# Antibody Fv variants against prefoldin subunit alpha

Target, prefoldin subunit alpha: MSYSLYQFNGFGELLKYLDSQIESLQKTLEQLEQRYEAVKVRAEKMREIERVLEELMGEKLSPLNEVDYMGLKLVINARAIDELAVLEETIESQRDILDSLVNVRDAIQKLSEHLQGYDGIPILVQLVNGVPVRILLKETE

Starting Fv, numbered sequentially along each chain: VH: EVQLQQSGAELVKPGASVKLSCTASGFTSTDNKFHWVKQRPEQGLEWIGRILTFNGYTKYDPKFQGKATITADTSSNAAYLQLSSLTSEDTAVYFCARLTSKSAYWGQGTLVTVSS VL: DIVLTQSPASLAVSLGQRATISCRASESALYYVFIYLHWYQQKPGQPPKLLIYRADYLESGIPTRFSGSGSRTDFTLTINPVEADDVATYYCQQSVRGLSAFGGGTKLEIK

Backbone model:
């Protein structure tokens, strides 16, 4: 269980940071989407070729070969369909993080409107996977 | 080998609270969500909400805000559903589920009966 | 937010015939490159069972007589031919931006 702890000069700086992280993740998702569509095209093309070869040879081609090395999964002779499966997992995970960031950012926006006395005052923010989970507010006089 | 084991049936009085549990085993690290779903006798499925296990972030159907509280414990790979201020309308089977864009794993369901 | 309207609410079909169940979503199920519309079968006393994911992909172990089609907001589950084991309630489900909803369900019976 690994956490990050960052300090910000008020909610304004925190919101600016989160907006930057959201934008960066959106760009990452766009790149993953483009790769997904390209790999999907190749997978469909290869499946057609494999179907023709299987008909000519009268047998099916070999399944996925995966080896476990010290906790790492090594996929031998990876095909487009194997890459597609990994892209699907990655895109879904990154989208969940993006959705969390957007919702927490909006919550922090609302909070900042009710806590204007903390503008420019240092705050500590605990993050998990880049998503704020705890904000430490210093005592005010 | 993904398995979801839910806690046993509950018989509770109106006005009380109950906390249901769901423990997952054999799931992949990229499946980070627990969903909770309600089904009243002879009725359809109602999505209650879900929790992201890595940060505890929840979303709820508006009908269940104030009624349901979803929490998680990453060390035990478990999620919990707390229902407050129980009424007869809360009598139902409650399912936990791990739902993704290409797979679904459901617990066996937990019957909650609210009776005086 | 998301409302899924299933029709019909119940359906009686003769053995060997085709059953068609529709699901209409109030918001598009397409989010980036995935269609987040899924179909489940539920028999009494059991949890739901995934049949079709992402509109038209058949889940492992599900007979090919089940198929799905549709795009964005209009989706169809087809059972052809209907067998006695298909007596159940069928639900569509949509998940977008961390929110989810189920359709009202369609009871399939053999007439």

All structures and binding effects here are computed predictions that experiments have yet to test.

## Heavy-chain Y57I and light-chain R54H

Heavy-chain Y57 in CDR-H2 lay against target S100 and N103, while light-chain R54 in CDR-L2 formed a salt bridge with target E88. Together, Y57I and R54H are expected to hurt binding badly. The variant could not be placed reliably on the target, and the two mutations' effects could not be separated.

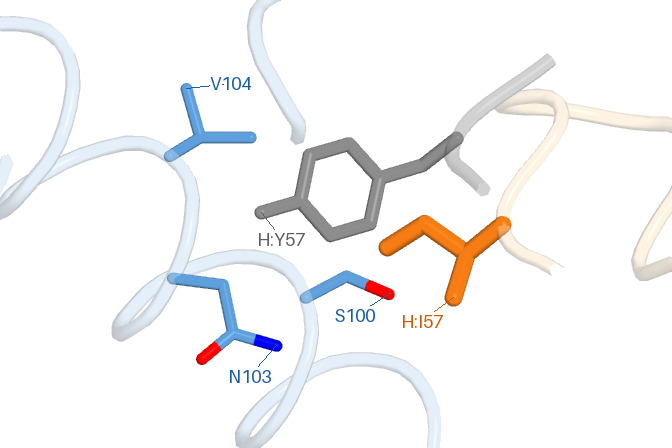
Heavy-chain Y57I near target S100, N103 and V104, with the old side chain gray, the new one orange and target residues blue. Here and below, any dashes link polar atoms that lie close in one sampled model; the text goes by what most predictions agree on, which may be fewer bonds.

## Light-chain F34V and R54M

In CDR-L1, F34 packed against target Y36, E88 and I91. Shrinking it to valine while replacing the E88 partner R54 with methionine is expected to hurt. No dependable binding geometry emerged, and either the lost ring or the lost charge could have been responsible.

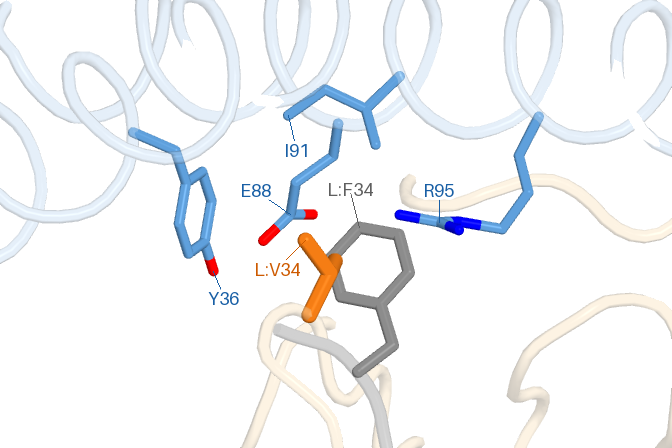
Light-chain F34V with target Y36, E88, I91 and R95.

## Heavy-chain L52I

L52 in CDR-H2 rested on target D96. Its isomer isoleucine is expected to make little difference, so the parent stayed. I52 only grazed target D96 and S100, suggesting that the exact branching mattered little.

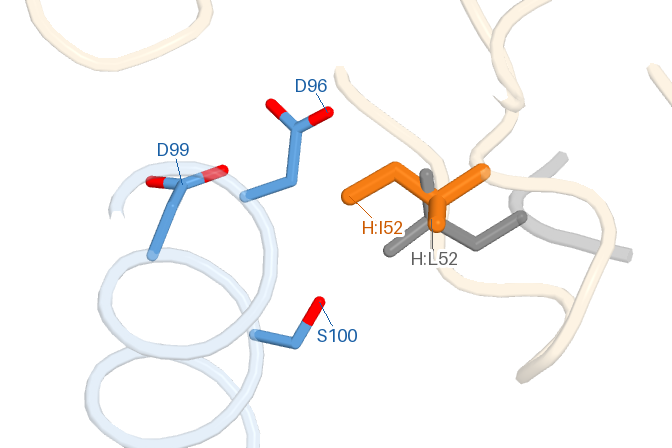
Heavy-chain L52I with target D96, D99 and S100.

## Light-chain V33I

V33 in CDR-L1 touched target E33, Y36 and E37. No real change is expected from V33I, which was not kept. Isoleucine still met E33 and Y36 but lost E37, and its extra carbon apparently added nothing useful.

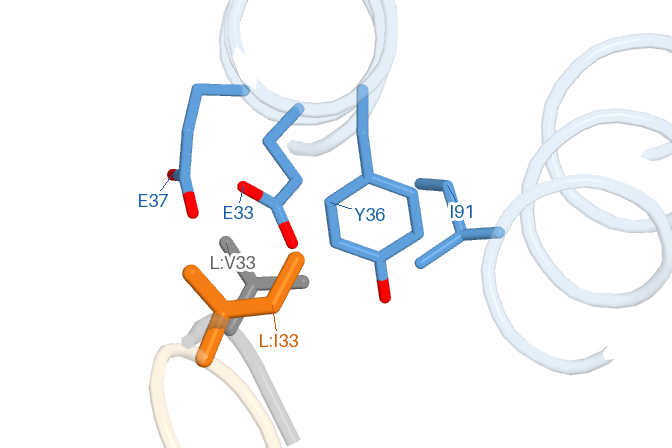
Light-chain V33I with target E33, Y36, E37 and I91.

## Heavy-chain T30Y

T30 in CDR-H1 just brushed target E89. T30Y is expected to be neutral and was set aside. Even the larger tyrosine only skimmed target E89 and S93, probably because it sat at the rim of the interface.

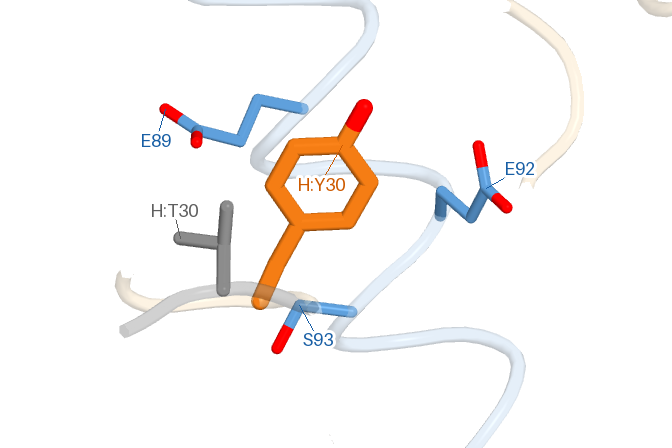
Heavy-chain T30Y with target E89, E92 and S93.

## Light-chain R54D

This variant changed only R54, the salt-bridge partner of target E88. The charge reversal is expected to hurt, and it left the Fv without a reliable placement. Aspartate would repel E88, but the simplest inference covering histidine and methionine too was that the salt bridge helped anchor the Fv.

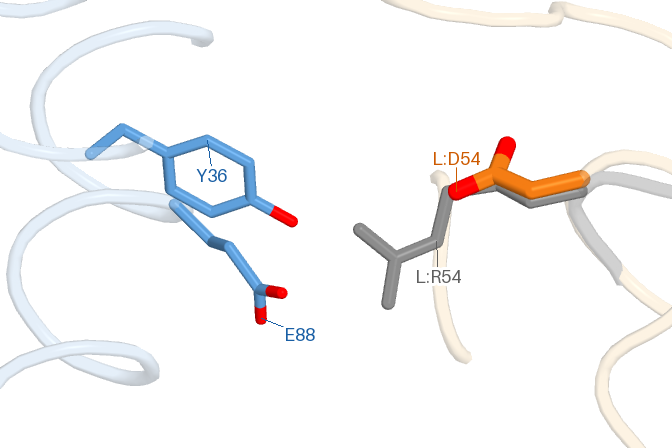
Light-chain R54D, laid onto the parent's pose, with target Y36 and E88.

## Heavy-chain N32Y

N32 in CDR-H1 had no consistent contact with the target. Tyrosine here is expected to help, and the variant became the parent. Y32 packed against target S93 and D96 and hydrogen-bonded to D96, so it probably bridged a gap that asparagine could not. Meanwhile, heavy-chain Y57 gained a hydrogen bond to the backbone of target P132 but left S100, and heavy-chain F54 left target N129 and V131.

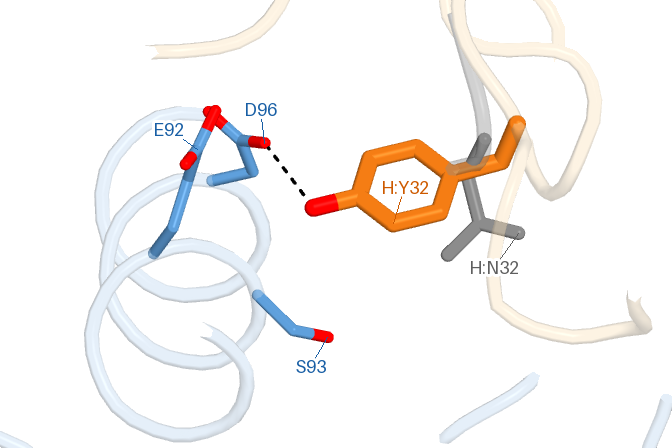
Heavy-chain N32Y with target E92, S93 and D96.

## Light-chain Y36D

Light-chain Y36 in CDR-L1 hydrogen-bonded to target R95. Y36D is expected to help and was carried forward. Aspartate formed a salt bridge with R95, and light-chain Y31 gained a backbone hydrogen bond to the same arginine. An acid likely suited this spot because R95 was a positive charge on an otherwise acidic surface.

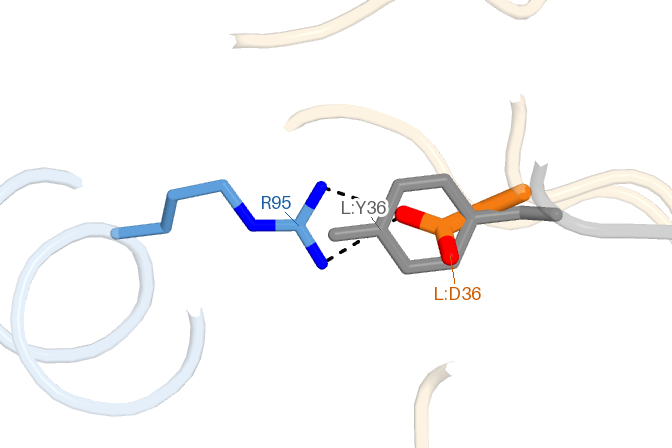
Light-chain Y36D with target R95.

## Heavy-chain S101I and light-chain V33A

Heavy-chain S101 in CDR-H3 made a backbone hydrogen bond to target E92. Light-chain V33 now made one to target E33 and packed against E33, Y36 and I91. The combination of S101I and V33A is expected to help, and both entered the parent.

Both backbone bonds survived. I101 added packing against target E88 and E92, while A33 kept E33 and Y36 but gave up I91. This variant alone could not show which mutation mattered.

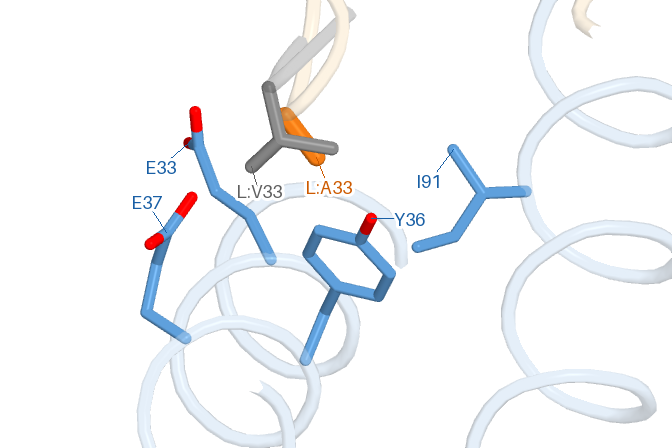
Light-chain V33A with target E33, Y36, E37 and I91.

## Light-chain Y31E and R54L

Y31 in CDR-L1 packed against and hydrogen-bonded to target R95 and D99. R54 held its salt bridge to target E88 and a hydrogen bond to target Y36. Y31E with R54L is expected to hurt severely. The Fv shifted, E31 found no lasting partner, and L54 made only glancing contact with target I81 and E88. Two likely anchors had gone at once, so neither could take all the blame.

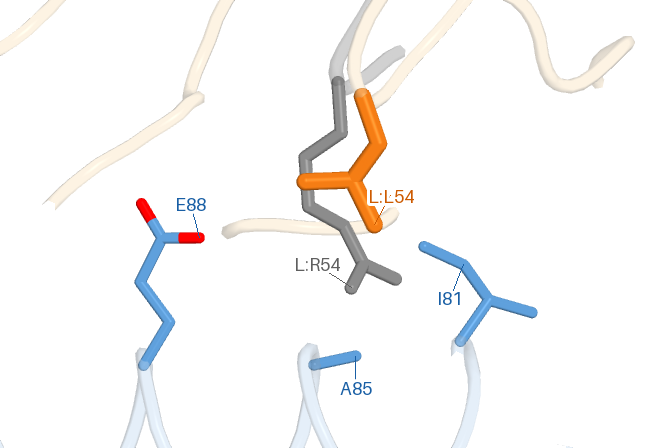
Light-chain R54L, with the parent laid onto the variant's pose, near target I81, A85 and E88.

## Light-chain Y31K

Here only Y31, which spanned target R95 and D99, was replaced. Lysine is expected to hurt greatly. K31 made no stable contact, light-chain Y32 left target L29 and L98, and heavy-chain K102 lost its salt bridge to target E88. New salt bridges from heavy-chain R50 and K59 to target D99 did not compensate. Since neither charge engaged the target at position 31, the site probably needed tyrosine's ring and hydroxyl.

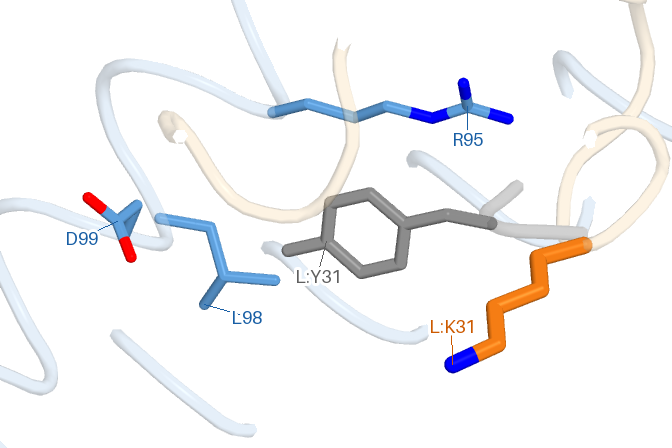
Light-chain Y31K with target R95, L98 and D99.

## Heavy-chain I101S

I101 packed against target E88 and E92 and bonded to E92 through its backbone. Reverting to serine is expected to leave binding about the same, and the parent kept isoleucine. The packing vanished while the backbone bond remained. The earlier gain therefore probably came mostly from light-chain V33A, although the contacts did not explain why alanine was preferred.

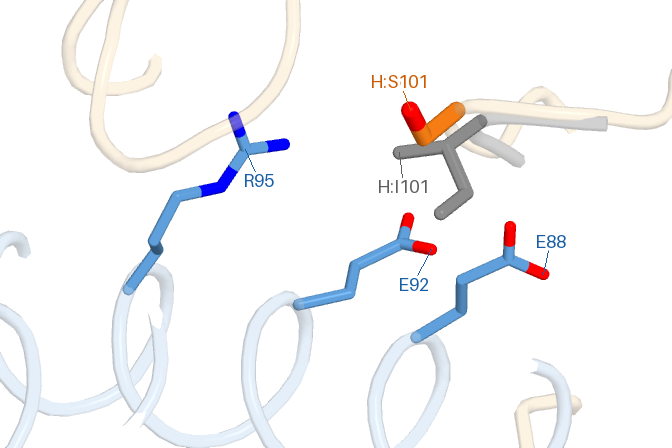
Heavy-chain I101S with target E88, E92 and R95.

## Heavy-chain L52S

L52 still leaned on target D96. A small, polar serine in its place is expected to hurt. S52 fell out of steady contact, and heavy-chain Y32 lost its hydrogen bonds to target S93 and D96. Given that isoleucine had been tolerated, hydrophobic bulk here may have supported the surrounding contacts.

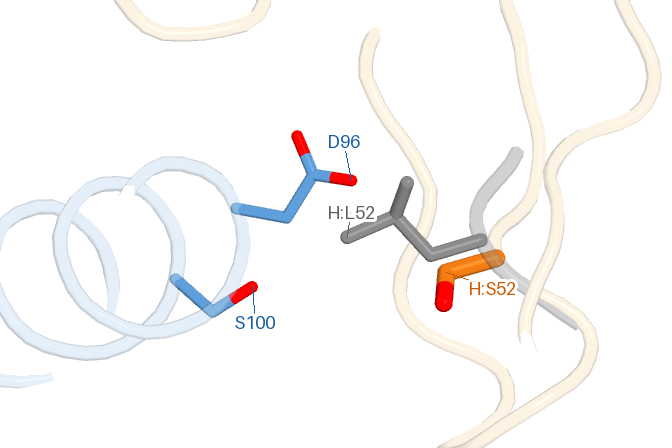
Heavy-chain L52S with target D96 and S100.

## Heavy-chain I101K and light-chain R97L

Heavy-chain I101 contacted target E88 and E92, while light-chain R97 in CDR-L3 lightly touched target D99. I101K with R97L is expected to hurt substantially. K101 packed against E92 but formed no salt bridge and lost the backbone bond that serine and isoleucine had shared. L97 had no persistent contact, and heavy-chain K102 lost its salt bridge to E88. Either mutation could have caused the disruption.

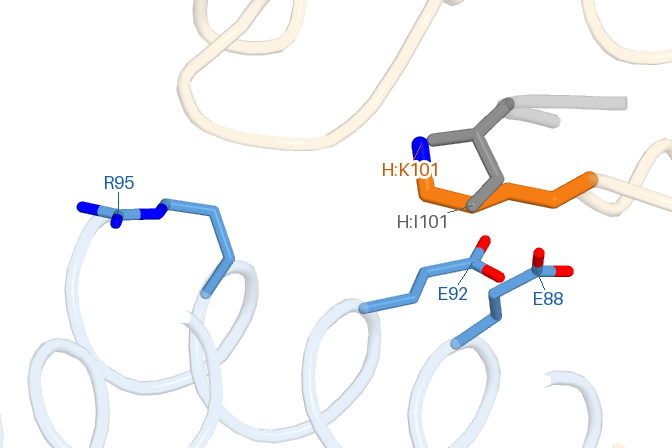
Heavy-chain I101K with target E88, E92 and R95.

## Heavy-chain Y57F

Y57 now lay across target S100, N103 and V104. Removing its hydroxyl is expected to neither help nor hurt, and the parent was retained. F57 kept all three contacts, suggesting that the ring did the packing.

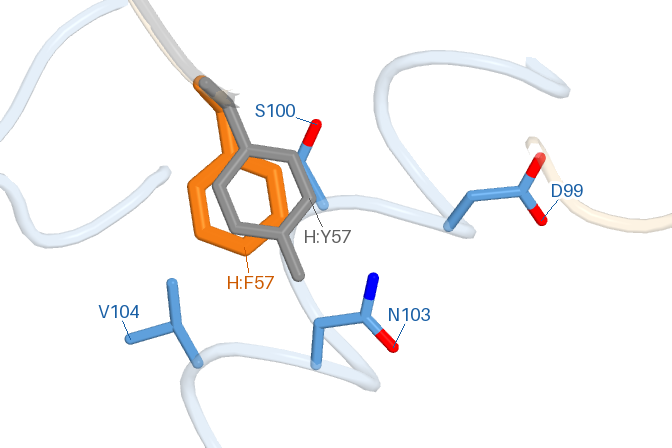
Heavy-chain Y57F with target D99, S100, N103 and V104.

## The best design and what the target favors

The best design carried heavy-chain N32Y and S101I with light-chain V33A and Y36D. It is expected to bind far better than the starting Fv, although its modelled interface was only moderately confident.

Final Fv: VH: EVQLQQSGAELVKPGASVKLSCTASGFTSTDYKFHWVKQRPEQGLEWIGRILTFNGYTKYDPKFQGKATITADTSSNAAYLQLSSLTSEDTAVYFCARLTIKSAYWGQGTLVTVSS VL: DIVLTQSPASLAVSLGQRATISCRASESALYYAFIDLHWYQQKPGQPPKLLIYRADYLESGIPTRFSGSGSRTDFTLTINPVEADDVATYYCQQSVRGLSAFGGGTKLEIK

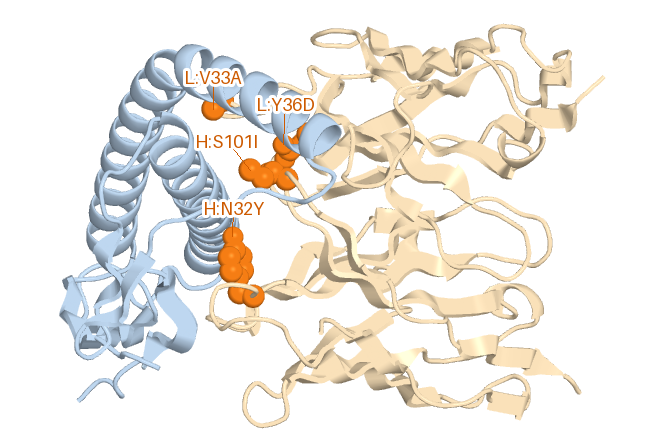
The final complex, with the target pale blue, the Fv pale orange and side chains that differ from the start as orange spheres.

The predictions favored matching charges along the target helix running through E88, E92, R95, D96 and D99. Light-chain R54 and heavy-chain K102 paired with E88, heavy-chain K33 with E92 and D96, and light-chain D36 with R95. Of these, only R54 and D36 were tested.

They also favored tyrosines that both packed and hydrogen-bonded, with heavy-chain Y32 at target S93 and D96 and light-chain Y31 at target R95 and D99. Heavy-chain position 52 preferred a bulky aliphatic residue, heavy-chain 57 accepted either tyrosine or phenylalanine, and light-chain 33 seemed best kept small. At heavy-chain 101, the backbone bond to target E92 appeared more important than side-chain packing.

The changes to avoid, on these predictions, were replacing light-chain R54, putting a charge at light-chain 31 and shrinking heavy-chain L52 to serine. Despite the acidic surface, neither variant that introduced a lysine is expected to help.